# Nanobody variants against ADP-ribose pyrophosphatase YjhB

The target was ADP-ribose pyrophosphatase YjhB, a NUDIX-family protein from Actinoplanes.

Target sequence: MTLGDFWTHLPTKLVGAGALLTDDAGRFLVVEPTYKDNWEIPGGVVEAGESPRTGVQRELLEELGLVVPVTDLLVIDWSPPRPDQPGRPDGLMLVFDAGVLPAEQAERITLPADELKSHRWCTGAEAATLLSPPLARRMTAAQRARAAGHPLYLEGGL

Starting nanobody (VHH), numbered sequentially along the chain: EVQLLESGGGEVQPGGSLRLSCAASGFTFSKYVLSWYRQAPGKQREWVSTISSGGNTLYAESVKGRFTISRDNAKNTLYLQMSSLRAEDTAVYYCASRRGGPYSYFGRADMYWGQGTLVTVKP

The two are predicted to dock like this:
């Protein structure tokens, strides 16, 4: 086995990166996928050779049509394996601080209609009715991390 | 049917330039987010650059400042202008469209891919 073969045989984890993007009232952005009932935050899978910061910014461009810089990491949440999705590795779900989106930029959000059918600015309580329970907990933690000025580590949103 | 066809690959000396093209058909080109990916031998495919339907662009750190993505909606063509090429840029380059279906936010199940064009930068 070469050194290159050694690296390719190591265990892997899925890395996801999403954004806490807020309006001037402190509500955060959630998006409604066309393909499932639960809502999501903007974000997606971090690609090979791509940093998680770059990955979330790329996903914001793809999902909202906007170049939105991100700054601090707010949450690392270990997502355990899903029995209903065999073969999917466990993952590290990251949330980055995307700051406040000014209203004029918010008016320019352009969703990919075949993927996302709507977006909404939600309080934490409103988001809890739309997001899966682990994601709702992750976003509550993300808001606390922003206020506290340091990231939080979670497992399963706890 | 959706088709993406890359061209413009070839051999080049270090520091050289190439322009890749991706001819697209079978969808409303101007409404789609488009990307370039690349895969070097023995490596995983990696993202290179994305251009939104509105023309906003983003680049992987490894190519920023050297590569320029653009689109010509009248010609249904995506471009990648590559300059200051290095040996590590040697790869098959793929044009990709994310808006191929409802599952595309994970970047795999609903993306359309071209067949690729080989870029070789000599040592």
């Amino acid at each position: 086995m070469t050194l290159g073969d050694f690296w390719t045989h190591l265990p892997t984890k899925l890395v996801g990166a999403g954004a806490l993007l807020t309006d001037d009232a402190g509500r955060f952005l959630v998006v409604e996928p066309t393909y499932k009932d639960n809502w999501e935050i903007p974000g997606g899978v971090v690609e090979a050779g791509e940093s998680p910061r770059t990955g979330v910014q790329r996903e914001l461009l793809e999902e909202l049509g906007l170049v939105v810089p991100v700054t601090d990491l707010l949450v690392i949440d270990w997502s355990p394996p899903r029995p209903d999705q065999p073969g999917r590795p466990d993952g590290l779900m990251l949330v980055f601080d995307a700051g406040v989106l000014p209203a004029e930029q918010a008016e320019r959000i352009t969703l990919p209609a075949d993927e996302l059918k709507s977006h909404r600015w939600c309080t934490g309580a409103e988001a809890a009715t739309l997001l899966s329970p682990p994601l709702a907990r992750r976003m509550t933690a993300a808001q606390r991390a922003r206020a506290a000025g340091h990231p939080l580590y979670l497992e399963g949103g706890l | 049917e959706v088709q993406l066809l890359e061209s413009g690959g070839g051999e080049v000396q270090p520091g050289g330039s190439l322009r890749l093209s991706c001819a697209a058909s079978g969808f409303t080109f101007s409404k789609y987010v488009l990307s370039w990916y690349r895969q070097a031998p023995g490596k995983q495919r990696e993202w290179v650059s994305t251009i939104s339907s509105g023309g906003n662009t983003l680049y992987a750190e490894s190519v920023k400042g050297r590569f320029t993505i653009s689109r010509d909606n009248a010609k249904n063509t995506l471009y990648l202008q590559m300059s200051s090429l290095r040996a590590e840029d040697t790869a098959v380059y793929y044009c990709a469209s994310r808006r191929g279906g409802p599952y595309s936010y994970f970047g795999r199940a609903d993306m359309y891919w071209g067949q690729g064009t080989l870029v070789t930068v000599k040592p």

All structures and binding effects described here were computed, and none was tested by experiment.

## Design 1: R99→Q

R99, in the binder's CDR3, rested against target D114. When R99→Q was introduced into the starting design, predicted binding held steady, and the mutation was not kept. Q99 only grazed target D114 and E115, and binder Y37 lost its contact with target E47. Despite the acidic neighbors, a positive charge here seemed to add little.

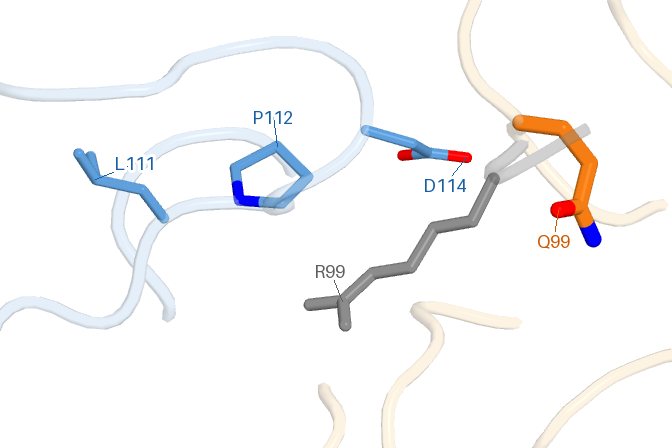
R99→Q near target L111, P112 and D114, with the old side chain gray, the new one orange and target residues blue. The close-ups each come from a single predicted structure, whose polar contacts are dashed; the text counts only contacts that most of the models share.

## Design 2: Y103→P and G107→E

Neither Y103 nor G107, both in CDR3, had a stable contact with the target. Swapped into the starting design, Y103→P and G107→E boosted predicted binding, and both were carried forward.

The binder shifted on the target. P103 lay against target P33, Y35 and L116, while E107 brushed G44 and V45. Binder Y105 gained contacts with the target's G16–G18 strand, and binder Y37 left target E47. Proline may have stiffened the loop in a useful shape, but neither mutation was tested alone.

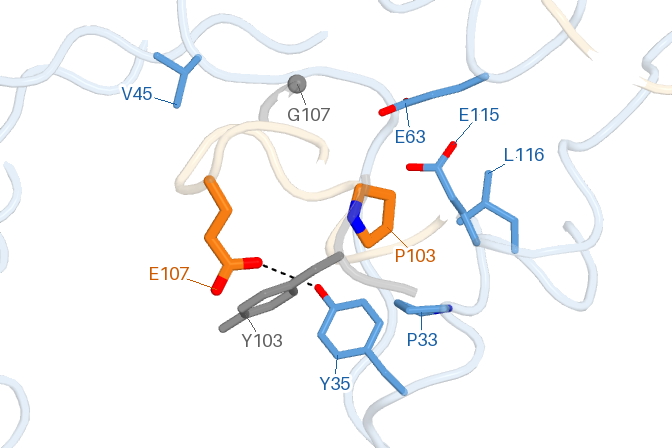
Y103→P and G107→E near target P33, Y35, V45 and L116, with the old binder overlaid on the new pose.

## Design 3: P102→V

P102 in CDR3 leaned on target Y35. With P102→V, the modeled association seemed to hold, and proline was retained. V102 made a backbone hydrogen bond to target Y35 and touched E63 and L116. However, binder P103 lost target P33 and L116, and binder Y105 lost L135, so gains and losses may have canceled.

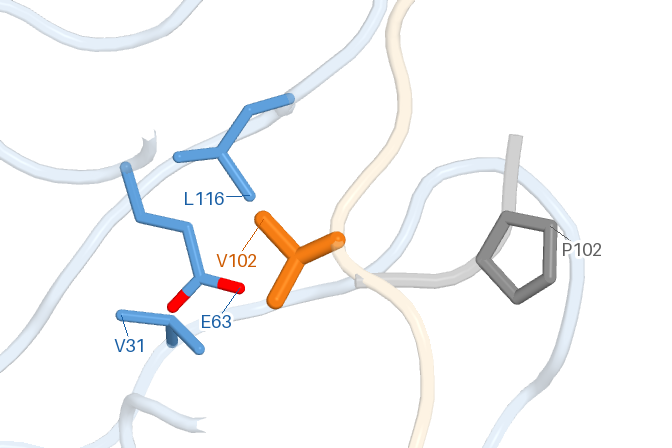
P102→V near target V31, E63 and L116, with the old binder overlaid on the new pose.

## Design 4: F106→L

The ring of CDR3 residue F106 sat against target S79, R88 and M93. In the presence of F106→L, predicted binding appeared diminished, so phenylalanine stayed. Leucine kept target R88 and M93 and traded S79 for L14. Its shorter, branched side chain probably fitted this patch less well.

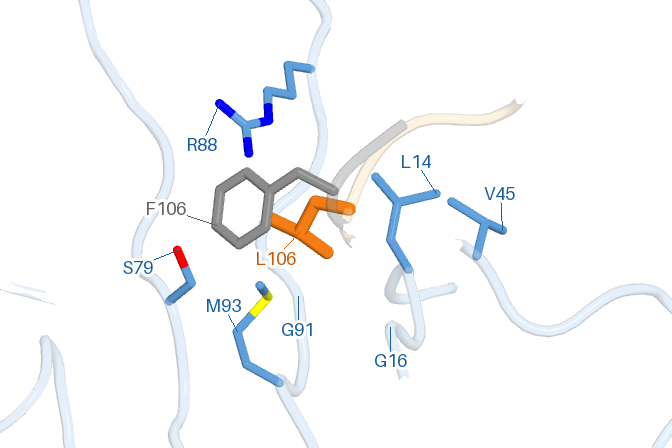
F106→L among target L14, S79, R88 and M93.

## Design 5: V33→K

V33 in CDR1 touched E62 on a target helix. V33→K appeared to impair predicted binding severely and was dropped. The variant could not be placed reliably on the target, leaving its contacts unknown. Although lysine could in principle pair with glutamate, there may have been too little room for a long, charged side chain.

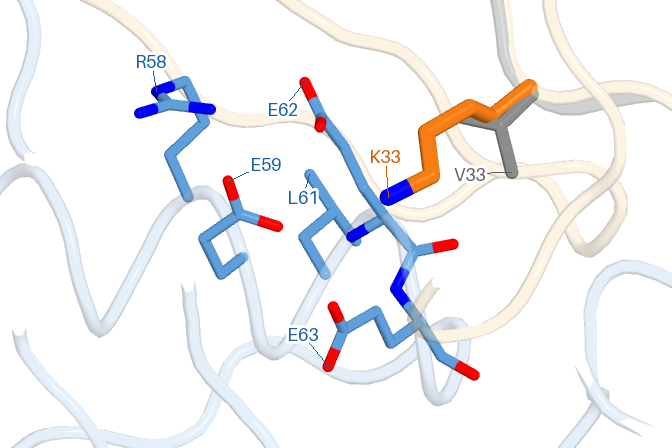
V33→K beside target R58, E59, L61 and E62, with the variant overlaid on the earlier pose.

## Design 6: S35→G and L58→Y

S35 in CDR1 lightly touched target E62, while L58 in CDR2 lay against target Q57, R58 and L61. With S35→G and L58→Y, the binder was predicted to rank far below the best design so far, and neither was kept. No dependable binding orientation emerged. Tyrosine may have crowded the helix, or glycine may have loosened the binder's fold, but the effects could not be separated.

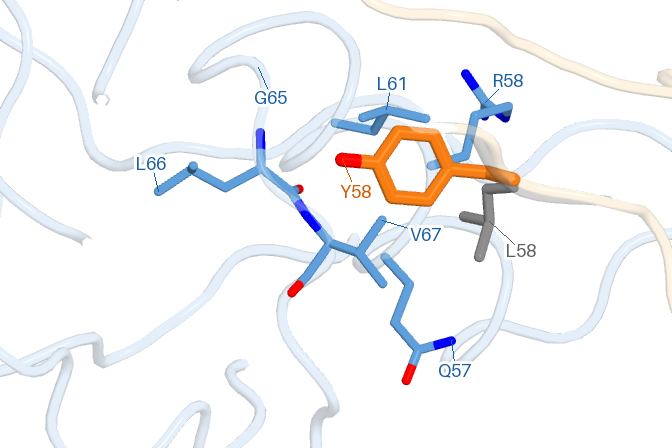
L58→Y beside target Q57, R58 and L61, with the variant overlaid on the earlier pose.

## Design 7: N56→R

N56 in CDR2 hydrogen-bonded to the backbone of target G65 and touched V67. When N56→R was introduced into the best design so far, predicted binding declined sharply, so asparagine stayed. The modeled complex was too uncertain to assign contacts. Arginine was probably too long to reproduce the close backbone hydrogen bond.

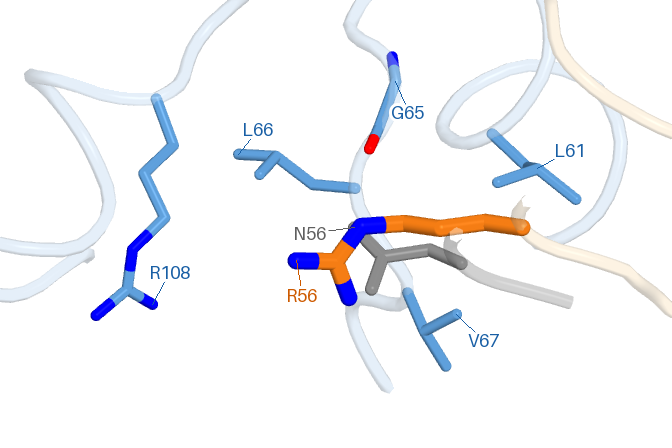
N56→R near target L61, G65, L66 and V67.

## Design 8: F106→M

Binder F106 contacted target S79, R88 and M93. Swapped into the best design so far, F106→M did not appreciably alter predicted binding and was not adopted. Methionine touched target L14, R88 and M93, as leucine had. Binder R108 gained a contact with target E47, while binder Y105 lost its hydrogen bond to target R138. A flexible, unbranched chain may have replaced the ring better than leucine did.

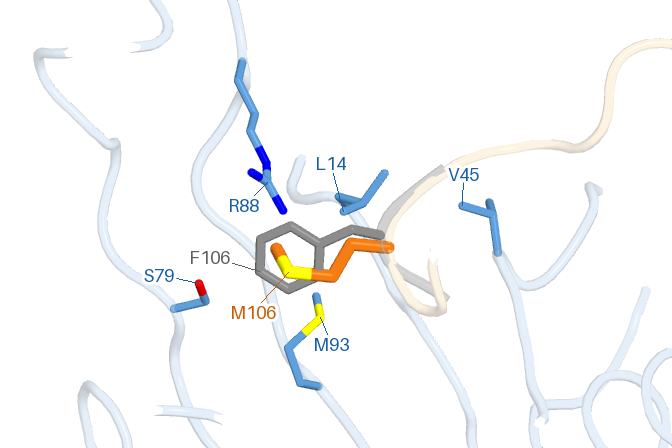
F106→M among target L14, V45, S79, R88 and M93.

## Design 9: S52→H and Y105→V

S52 in CDR2 touched target L61 and G65. Y105 in CDR3 filled a pocket formed by target G16, A17, G18, I41, G43, G44, M93, L135 and R138, and hydrogen-bonded to R138. With S52→H and Y105→V, the modeled association seemed to deteriorate greatly, and both were discarded. The binder had no convincing placement. Histidine may have been too bulky or valine too short, and either could account for the loss.

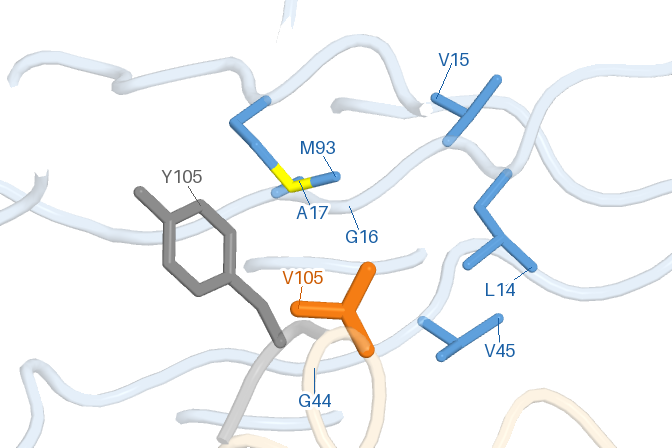
Y105→V near target G16, A17, G44 and M93.

## Design 10: Y105→M

Binder Y105 occupied that glycine-rich pocket, with its hydrogen bond to target R138. In the presence of Y105→M, predicted binding appeared enhanced, and this became the best design so far.

Methionine gave up the hydrogen bond but still touched target G16, A17, G18, I41, M93 and R138. Binder E107 gained a backbone-to-backbone hydrogen bond with target V45, while binder P103 lost target Y35. The slender side chain may have reached into the pocket while letting the nearby backbone settle against the target.

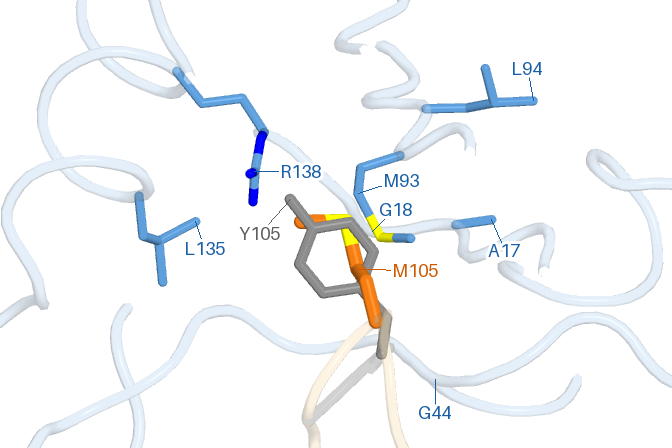
Y105→M among target A17, G18, M93, L135 and R138.

## Design 11: L58→M and S104→Q

L58 in CDR2 rested on target Q57 and R58, and S104 in CDR3 skimmed target K36, E40 and G43–V45. Together, L58→M and S104→Q appeared to impair predicted binding, and neither was kept.

M58 added target L61, while Q104 only brushed target K36, E40 and R88. Binder P102 lost target Y35, M105 lost R138, and E107 lost its backbone bond to V45. These losses suggested that glutamine disturbed CDR3, though its effect was not isolated.

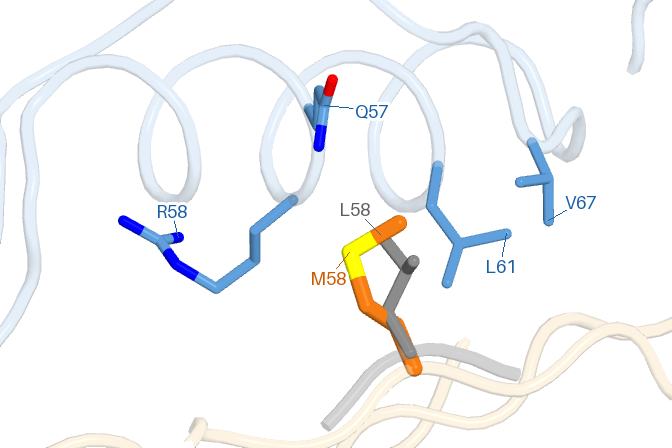
L58→M beside target Q57, R58, L61 and V67.

## Design 12: M105→I

Binder M105 reached target G16–G18, I41, M93 and R138. With M105→I, the binder was predicted to rank below the best design so far, so methionine stayed. Isoleucine touched only target G16 and M93, and the backbone bond between binder E107 and target V45 disappeared. A shorter chain that branches near the backbone probably could not reach far enough into the pocket.

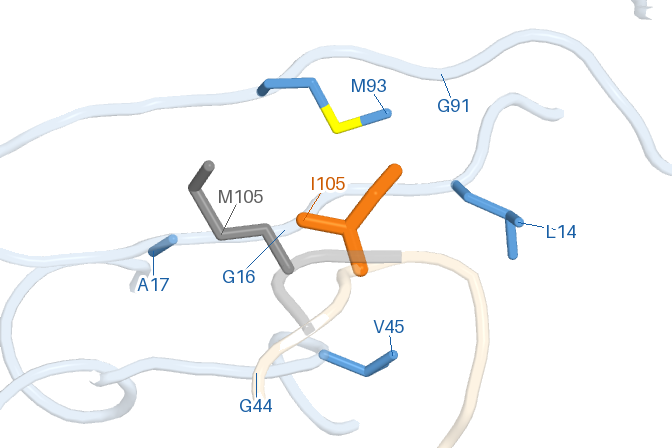
M105→I near target G16, A17, V45 and M93.

## Design 13: M105→F

Binder M105 spanned the pocket from target G16 to R138. When M105→F was introduced into the best design so far, predicted binding declined, and the mutation was set aside. Phenylalanine kept the pocket contacts except target R138, but binder E107 again lost its backbone bond to target V45. Hydrophobicity alone seemed insufficient, perhaps because a rigid ring held the loop less favorably.

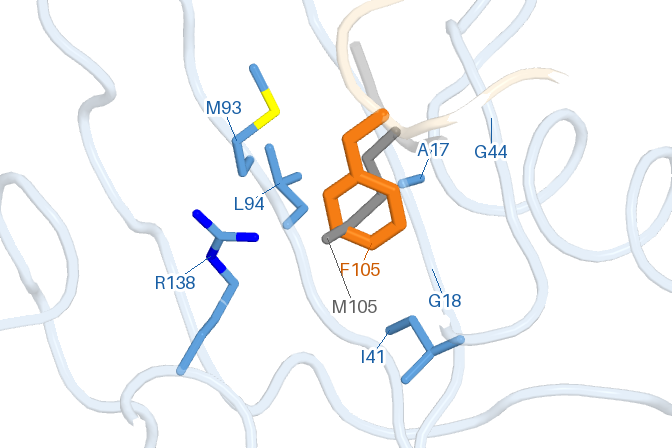
M105→F among target A17, G18, I41, M93 and R138.

## Design 14: G100→E

G100 in CDR3 made only a glancing contact with target E115. Swapped into the best design so far, G100→E boosted predicted binding and was carried forward.

E100 lay against target Y35. Binder G101 gained a backbone-to-backbone hydrogen bond with target T34, binder Y32 reached target A113, and binder S35 hydrogen-bonded to target E62. Binder Q44, P102 and P103 lost contacts with target A48, Y35 and L116, respectively. Glutamate formed no salt bridge, so the benefit probably came from packing and loop shape.

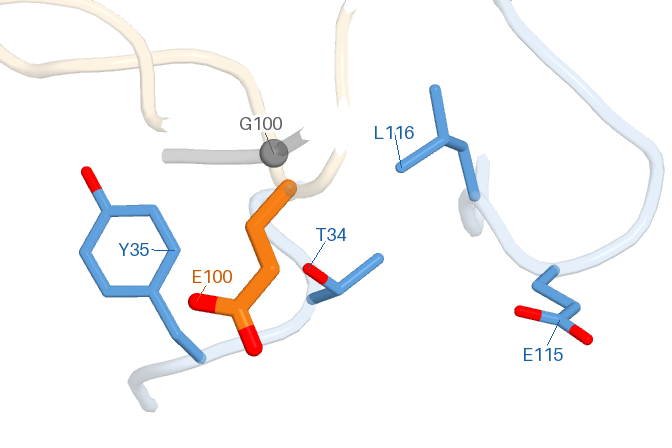
G100→E near target T34, Y35, E115 and L116.

## Design 15: S35→N

S35 in CDR1 now hydrogen-bonded to target E62. With S35→N, the modeled association seemed to improve, and the mutation was kept. Asparagine only grazed target E62, and binder T50 lost both its hydrogen bond and its packing with that residue. These contacts did not explain the gain.

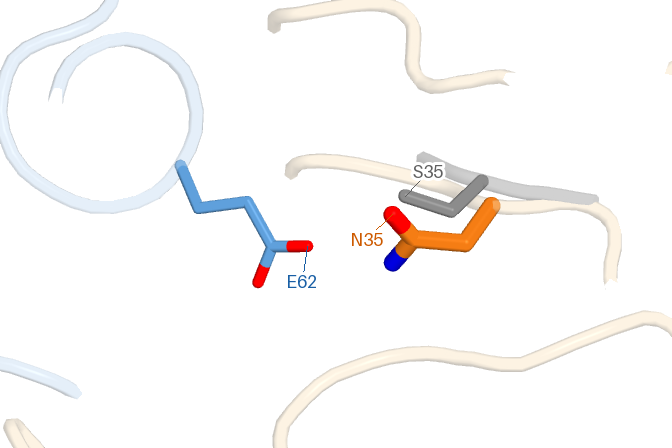
S35→N beside target E62.

## Design 16: G101→E

G101 in CDR3 formed backbone hydrogen bonds with target T34 and E115. In the presence of G101→E, predicted binding appeared greatly diminished, so glycine stayed. No trustworthy arrangement of the complex was found. A side chain may have blocked the close backbone approach, and its negative charge may have been repelled by target E115.

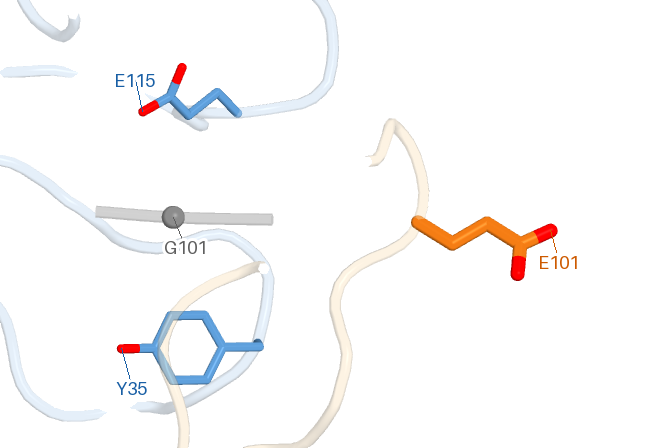
G101→E near target Y35 and E115, with the variant overlaid on the earlier pose.

## Design 17: E100→G and M105→W

In CDR3, E100 rested on target Y35 and M105 sat in the glycine-rich pocket. E100→G and M105→W appeared to impair predicted binding severely, and both were dropped.

G100 only skimmed target D114 and E115. W105 added target G43, G44 and V95 but lost R138, and binder F106 gained target G91. Binder G101 lost its bonds to target T34, and P102 lost V31. Tryptophan may have displaced the loop, but the pair also undid a favorable mutation, so neither could be blamed alone.

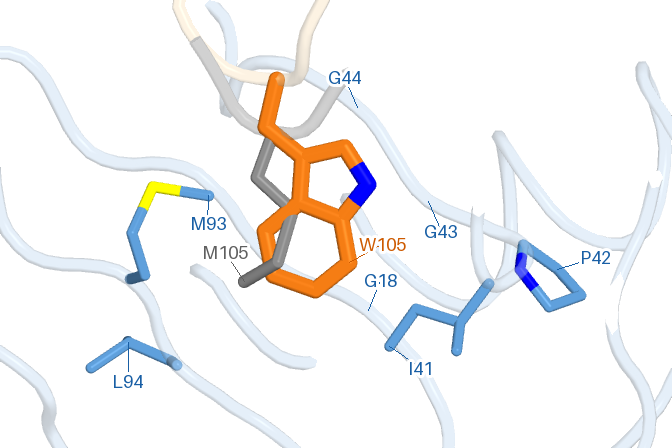
M105→W among target G18, I41, G43, G44 and M93.

## Design 18: R108→P

R108 in CDR3 leaned on target V45 and formed a salt bridge with E47. With R108→P, the binder was predicted to rank far below the best design so far, and arginine was retained. Proline still touched target V45 but could not form the salt bridge. Binder G101 also lost its bonds to target T34, and P102 lost V31, suggesting that proline distorted the loop as well as removing the charge.

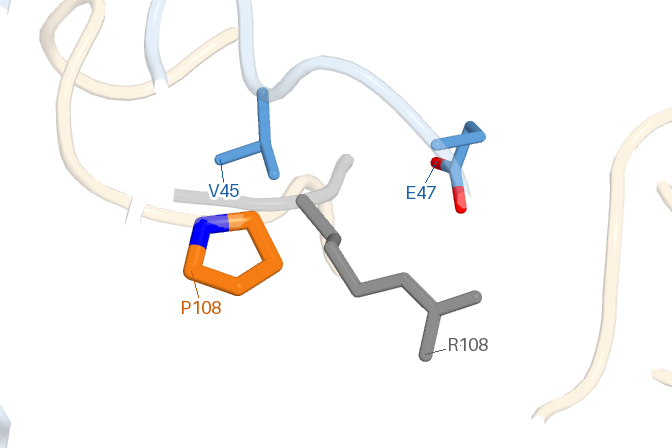
R108→P beside target V45 and E47.

## The best design and what the predictions favored

Design 15 was the best overall and was predicted to bind far better than the start. It carried S35→N, G100→E, Y103→P, Y105→M and G107→E.

Final sequence: EVQLLESGGGEVQPGGSLRLSCAASGFTFSKYVLNWYRQAPGKQREWVSTISSGGNTLYAESVKGRFTISRDNAKNTLYLQMSSLRAEDTAVYYCASRREGPPSMFERADMYWGQGTLVTVKP

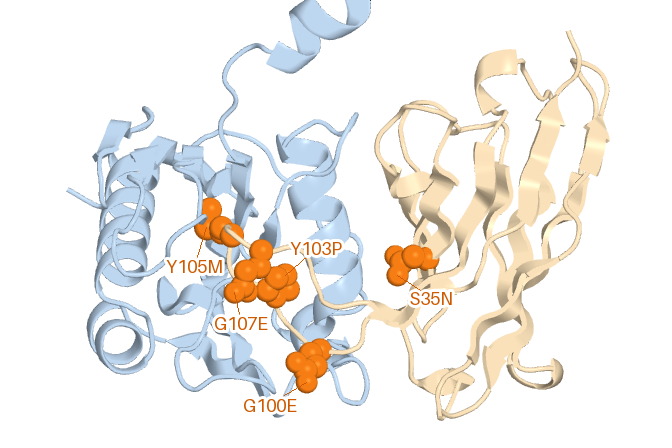
The final complex, with the target pale blue, the binder pale orange and side chains that differ from the start as orange spheres.

CDR3 carried much of the modeled interface. The predictions favored a long, flexible hydrophobic residue at binder position 105, where methionine outranked tyrosine, phenylalanine and isoleucine. At 106, phenylalanine or methionine did better than leucine. They also favored glutamate at 100 against target Y35, glycine at 101 for backbone bonding, and arginine at 108 opposite target E47. Binder P103 and E107 helped as a pair, with E107 ultimately bonding to target Y35, K36 and V45. Binder R98, never varied, formed salt bridges with target E59, E62, E63 and E115.

Along the target helix bearing L61 and E62 and the loop after it, the predictions favored compact binder residues: valine at 33 and asparagine at 35 and 56. Binder W47, S52 and L58 also lined this face but were not tested individually. The predictions most strongly disfavored lysine at 33, arginine at 56, glutamate at 101 and proline at 108.